Substitutions in a nanobody designed against Pyrobaculum aerophilum MoaC

The starting design is a 118-residue nanobody that the modelling cannot place reliably on its target, the probable cyclic pyranopterin monophosphate synthase (MoaC) of Pyrobaculum aerophilum. All structures and changes in binding described here come from computation, not measurement.

Target sequence: MIVDISKKPDVFRYARASANADVKKCNTAVAAKAATVASRYLPFLHPLPLSATAWCKDGKFYVEGIAHWQTGVEMDVLFGVLVGLLGSGAVKIENLRVEIKQKQTTPPIIENVNTSEAPITREGDLVASAYGRMKVVNLDIVKNPVEKGHPIYAAQTAAALNAKRLCELLGGPCPSVQHFKIEIITSDSVEVRTFIKARDITPAPEALFSAGVALLTIWDMIKKYEKDENGQYPYTYISELHLD

Starting nanobody: EVQLVESGGGLVQPGGSLTLSCAASGFTFSDNALAWYRQAPGKKRELVAGIYSGGSTVYMDSVKGRFTISRDNAKNSVYLQMNSLRAEDTAVYYCATGRYYDESFDYWGQGTLVTVSS

Numbering is sequential along each chain and follows no antibody scheme. Each variant is built from, and compared with, the best design so far, called the incumbent. Residues belong to the binder unless marked as the target's.

Gly50Ala, in CDR2, ranks as poorly as the starting design. The added methyl group leaves the nanobody without a defined position, so no contacts can be assigned.

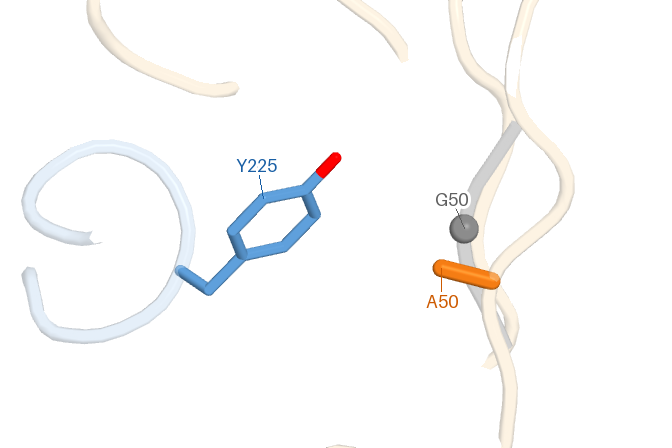
Gly50Ala with target Tyr225; close-ups show the old side chain in gray, the new one in orange and target residues in blue. Dashes in these pictures mark polar contacts in a single prediction; the text follows the consensus of the predictions, so the two can differ.

Ser56Tyr, also in CDR2, leaves predicted binding equally poor. A large aromatic side chain replaces a small polar one, but the placement stays uncertain.

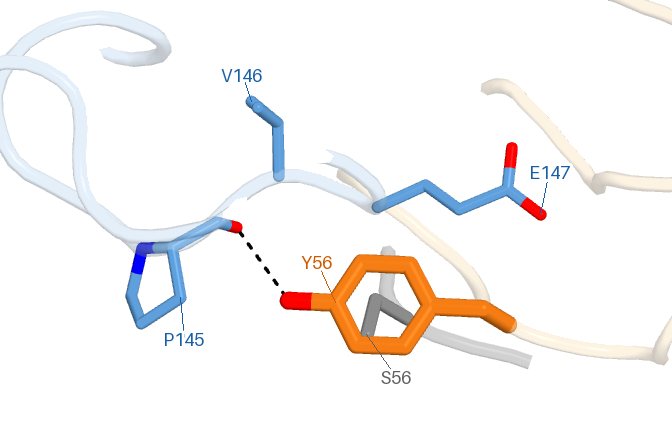
Ser56Tyr with target Pro145, Val146 and Glu147.

Phe105Tyr, in CDR3, makes no difference to the ranking. The ring gains a hydroxyl, and no dependable interface emerges.

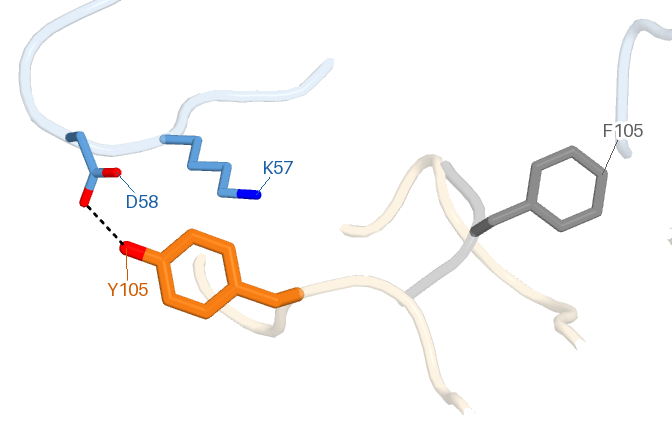
Phe105Tyr with target Lys57 and Asp58, the old binder overlaid on the new pose.

The CDR3 pair Tyr100Pro and Tyr107Ser performs just as poorly in silico. Removing the rings and constraining the backbone does not settle the pose, and the starting design remains the incumbent.

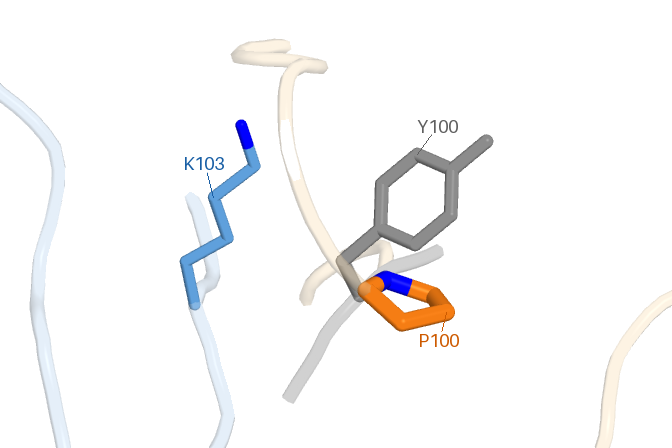
Tyr100Pro with target Lys103, the old binder overlaid on the new pose.

Ala33Asp in CDR1 with Gly98Asp in CDR3 is expected to enhance affinity greatly. The nanobody now has a defined position, with both aspartates forming salt bridges to target Lys224. Charge pairing around this lysine probably anchors the complex, even though Asp33 lies near the like charge of target Glu147. Neither substitution is tested alone, and both pass into the new incumbent.

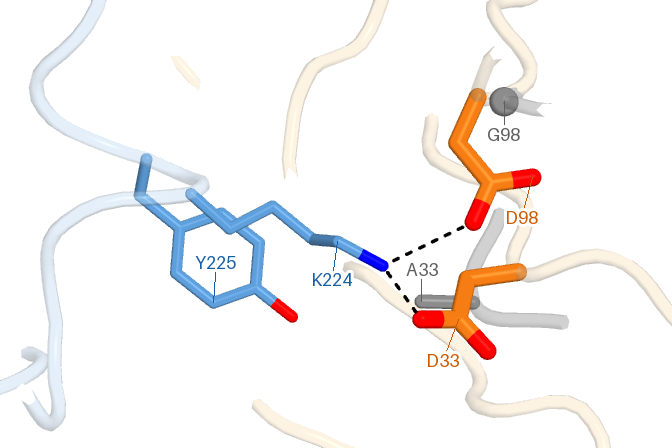
Ala33Asp and Gly98Asp with target Lys224 and Tyr225.

The reversions Asp33Ala and Asp98Gly, combined with Arg99Glu in CDR3, rank far lower. The bridges to target Lys224 disappear, as does the reliable pose. Arg99 had been close to the similarly charged target Lys103, but any relief from reversing its charge evidently cannot replace the aspartates.

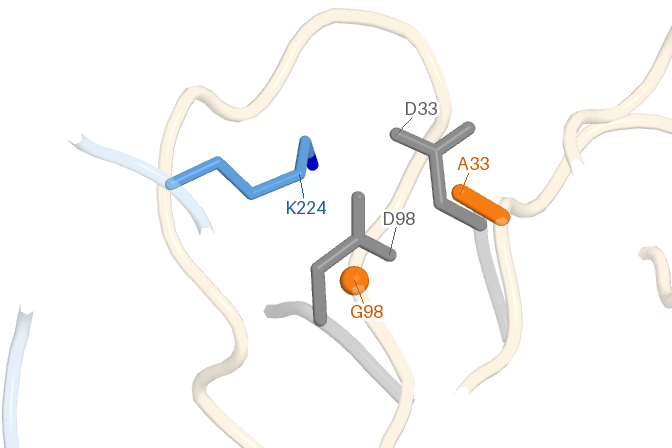
Asp33Ala and Asp98Gly with target Lys224.

With Asp31Glu in CDR1 and Tyr100Pro, predicted binding is essentially unchanged. The longer acid keeps the salt bridge to target Lys7. Tyr100 had rested against that lysine, whereas proline only grazes target Lys8, and Val58 loses contact with target Tyr225. These losses appear to cost little, but the variant is not adopted.

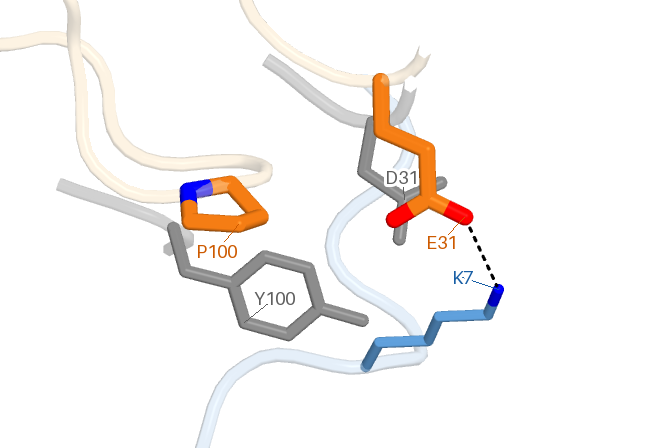
Tyr100Pro and Asp31Glu with target Lys7.

A variant joining Asp31Glu to the CDR3 substitutions Arg99Ser and Ser104Tyr outperforms the incumbent in silico. Glu31 again pairs with target Lys7, while Ser99 makes no lasting contact but removes the positive charge near target Lys103. Where Ser104 only brushed the surface, tyrosine lies along the target loop at Lys227, Glu229, Asn230 and Gly231. Elsewhere, Arg45 gains a salt bridge to target Glu229 and Tyr101 a backbone hydrogen bond to target Arg13, while Tyr101 and Asp102 give up contacts around target Lys7 and Lys8. Fuller packing and reduced repulsion are both plausible causes, and all three substitutions are carried forward.

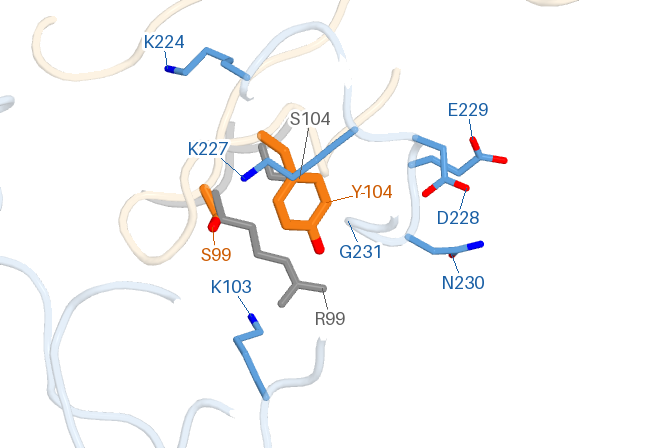
Ser104Tyr and Arg99Ser with target Lys103, Lys224 and Lys227 through Gly231.

Val58Ile in CDR2, together with Tyr100Glu, Asp102Gln and Tyr104Ser in CDR3, is predicted to be damaging. Isoleucine meets target Ile141 and Tyr225 just as valine did. Glu100, however, loses the tyrosine's hydrogen bond to the target Lys7 backbone and its packing along target Lys7 to Pro9. Gln102 offers a hydrogen bond to target Lys103 in place of salt bridges to target Arg13 and Lys103, and Ser104 reaches only target Lys227. The cost probably lies in CDR3, though no single substitution can be blamed.

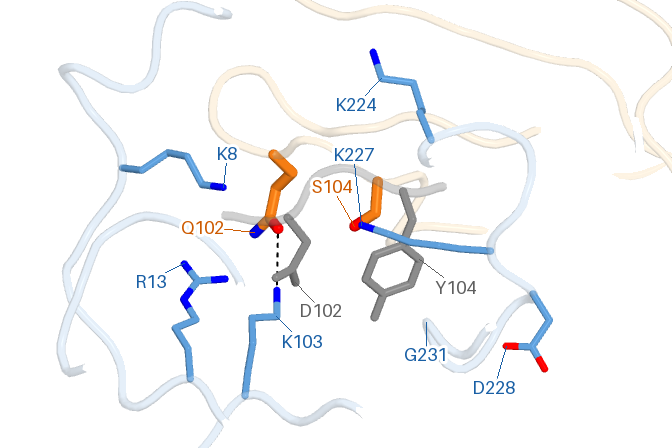
Tyr104Ser and Asp102Gln with target residues including Arg13, Lys103, Lys227 and Gly231.

The combination of Asn32Tyr, Val58Leu, Met60Ala, Thr97Arg and Tyr100Pro ranks slightly higher and becomes the incumbent. Leu58 keeps target Ile141 and Tyr225 and extends its hydrophobic contact to target Val146. In the framework, Ala60 stays against target Asp140 but no longer reaches target Ile141. Positions 32 in CDR1 and 97 in CDR3 have no persistent partner before or after, and Pro100 trades the tyrosine's contacts for a light touch on target Lys8 and Pro9. Other framework residues now engage: Tyr37 hydrogen-bonds to the backbone of target Tyr225, Lys44 meets target Val137, and Leu47 makes a backbone hydrogen bond to target Asn138. Lost salt bridges to target Lys7 and Arg13 may offset part of this gain.

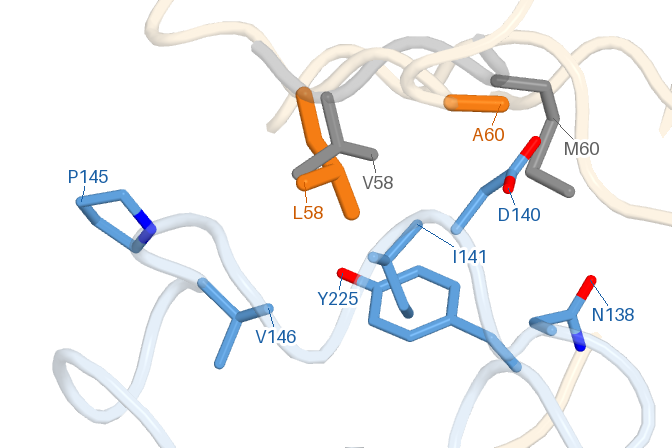
Val58Leu and Met60Ala with target residues including Asp140, Ile141, Val146 and Tyr225.

Tyr32His with Ala60Met is predicted to be tolerated, ranking about level with the incumbent without replacing it. Neither side chain at position 32 holds a target contact, and position 60 shifts from target Asp140 to Ile141. The recent contacts of Tyr37, Lys44 and Leu47 are lost, while Glu31 regains its bridge to target Lys7 and Asp61 its backbone hydrogen bond to target Asp140.

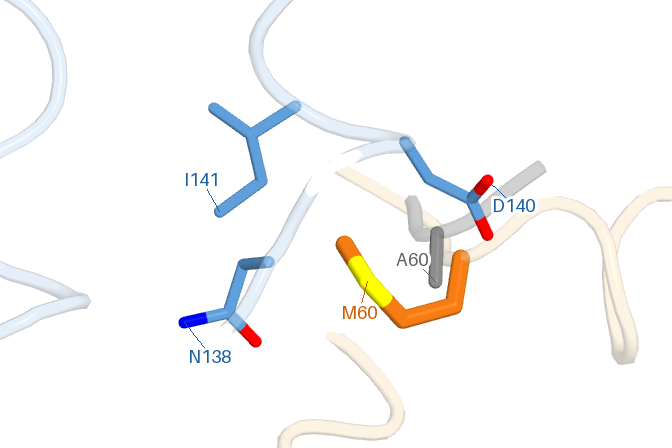
Ala60Met with target Asn138, Asp140 and Ile141.

Ala60Met alone is expected to reduce affinity. Methionine touches target Asn138 as well as Asp140, yet Tyr37, Lys44 and Leu58 lose their respective contacts with target Tyr225, Val137 and Val146. Its bulk may keep the surrounding surface from seating closely. The level result of the preceding variant then suggests that His32 compensates in some way.

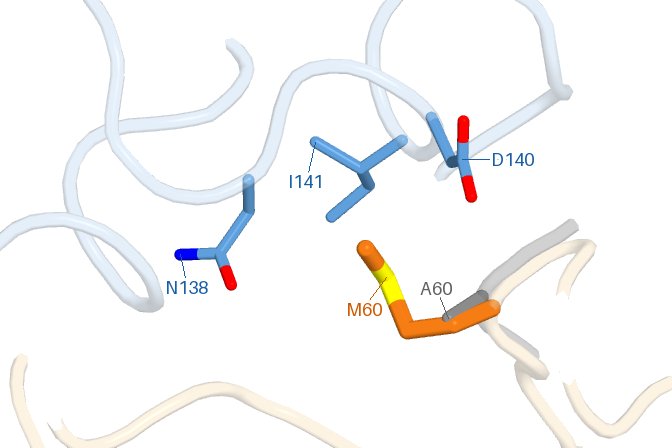
Ala60Met as a single substitution, with target Asn138, Asp140 and Ile141.

Gly50Ala, Ser56Arg and Ala60Met together underperform in silico. At positions that previously had no stable contact, Ala50 just reaches target Tyr225 and Arg56 skims target Val146 and Glu147 without forming a salt bridge. Met60 adds target Ile141, but the same Tyr37, Lys44 and Leu58 contacts vanish, consistent with methionine again disturbing the fit.

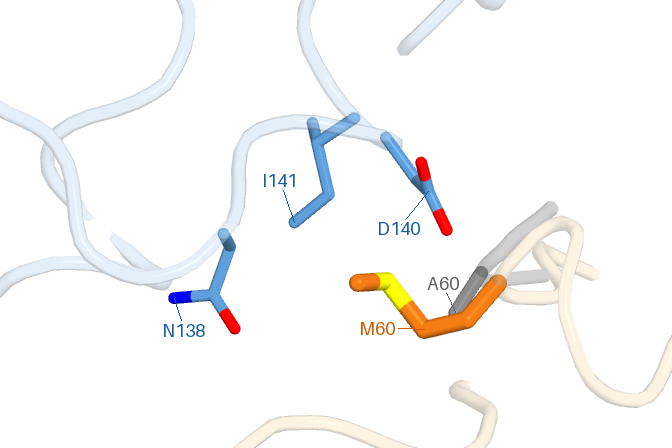
Ala60Met within the triple substitution, with target Asn138, Asp140 and Ile141.

With Ser56Trp alone, predicted binding is reduced. Unlike serine, the indole lies against target Pro145, Val146 and Glu147. However, Tyr52 loses its hydrogen bond to the target Glu147 backbone, Leu58 parts from target Val146, and Tyr104 loses a hydrogen bond to target Lys103. In this background, the ring seems to be accommodated at the expense of existing interactions.

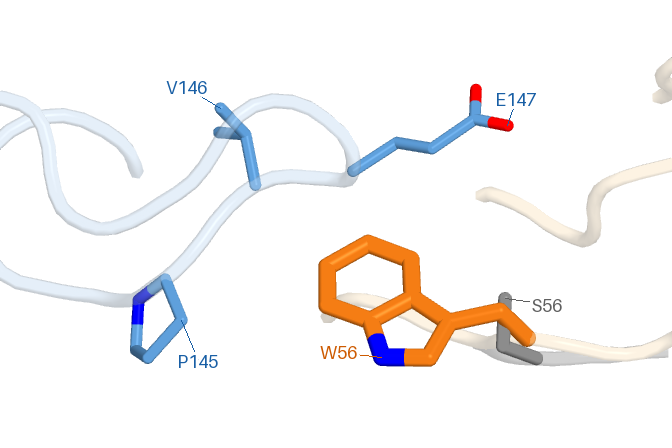
Ser56Trp with target Pro145, Val146 and Glu147.

When Ser56Trp is accompanied by Tyr32His and Gly50Ala, predicted binding is improved, and all three enter the incumbent. Trp56 rests on target Val146 and Glu147, this time with no losses elsewhere. Ala50 lightly touches target Tyr225, and His32, like the tyrosine, has no regular partner. One or both companions may let the ring fit or bring a benefit of their own, but their contacts do not show how.

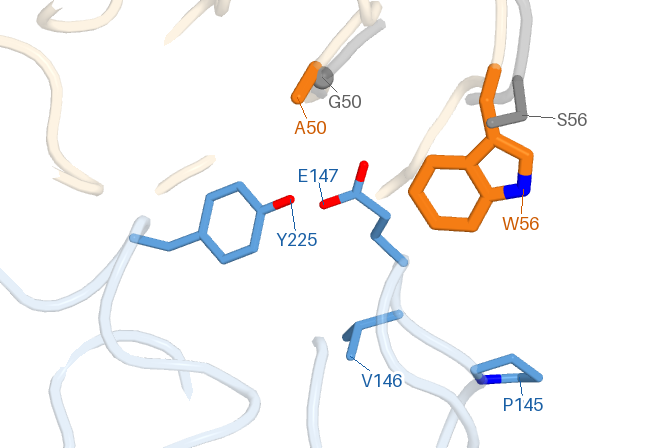
Ser56Trp and Gly50Ala with target Pro145, Val146, Glu147 and Tyr225.

A variant carrying Ala60Met, Tyr104Trp and Tyr107Ser ranks lower. Trp104 covers the same target loop as tyrosine and adds target Asp228, while position 107 makes no sustained contact in either form. Met60 reaches target Ile141, but Tyr37 again loses its hydrogen bond and Lys44 leaves target Val137 and Tyr235. This pattern points to the methionine, although the other substitutions may contribute.

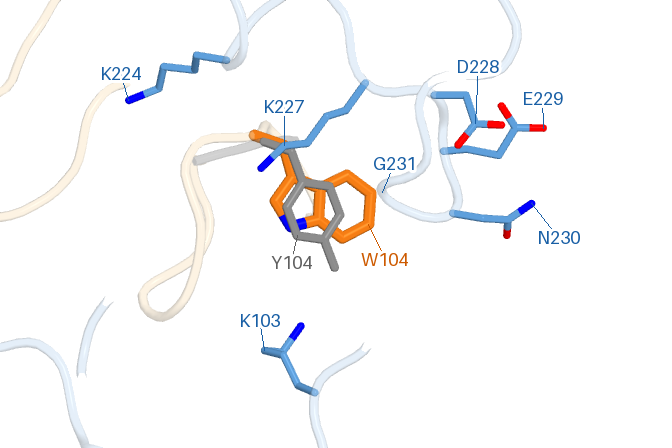
Tyr104Trp with target Lys103, Lys224 and Lys227 through Gly231.

Glu103Asp, in CDR3, leaves predicted binding about the same and is not adopted. The shorter acid keeps the salt bridge to target Lys148, the packing against target Lys224 and the backbone hydrogen bond to target Lys227. Its bridge to target Lys223 moves to Lys224, which suggests that this lysine-rich patch can accommodate either length of acid.

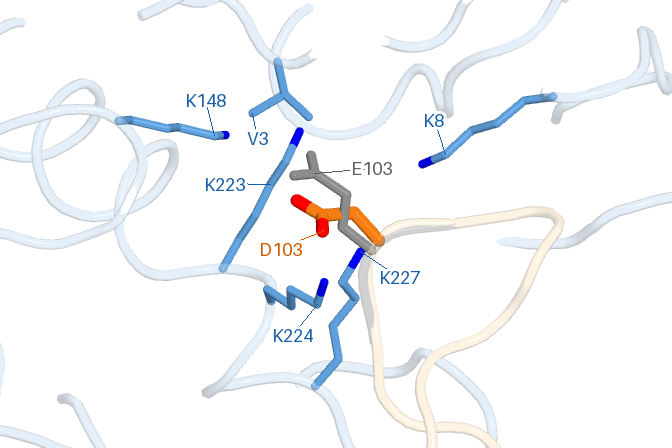
Glu103Asp with target residues including Lys148, Lys223, Lys224 and Lys227.

The best design overall is the incumbent formed by adding Tyr32His, Gly50Ala and Ser56Trp. It ranks far above the start and has a confidently predicted interface. Relative to the start, it carries Asp31Glu, Asn32His, Ala33Asp, Gly50Ala, Ser56Trp, Val58Leu, Met60Ala, Thr97Arg, Gly98Asp, Arg99Ser, Tyr100Pro and Ser104Tyr.

Final sequence: EVQLVESGGGLVQPGGSLTLSCAASGFTFSEHDLAWYRQAPGKKRELVAAIYSGGWTLYADSVKGRFTISRDNAKNSVYLQMNSLRAEDTAVYYCARDSPYDEYFDYWGQGTLVTVSS

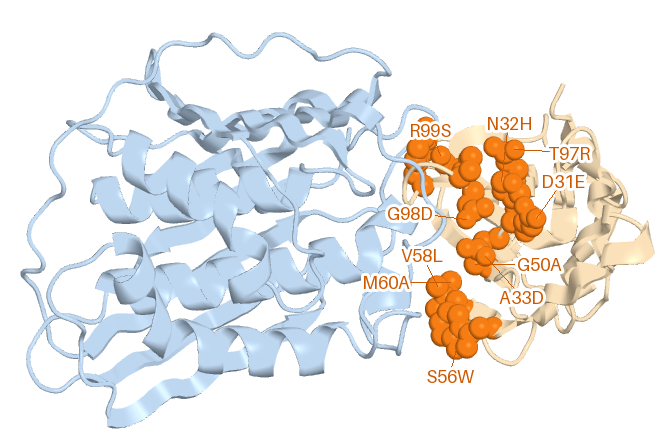
The final complex, with the target in pale blue, the binder in pale orange and side chains that differ from the start as orange spheres.

The predictions favor, above all, acidic side chains facing this target's lysines. Asp33 and Asp98 converge on target Lys224, Asp102 pairs with target Lys101 and Lys227, and either acid serves at position 103 beside target Lys148. Around these charges they favor aromatic and aliphatic side chains: Tyr104 along the target loop from Lys227 to Gly231, and Leu47, Tyr52, Leu58 and Phe105 around target Tyr225. The framework also carries the modelled interface through Tyr37, Lys44, Arg45, Asp61, Ser62 and Trp108, with a small alanine preferred at position 60. The predictions disfavor removing the aspartate pair, trading away the CDR3 charge and ring contacts together, placing methionine at position 60, and introducing Trp56 by itself, since that ring features in an improvement only alongside His32 and Ala50.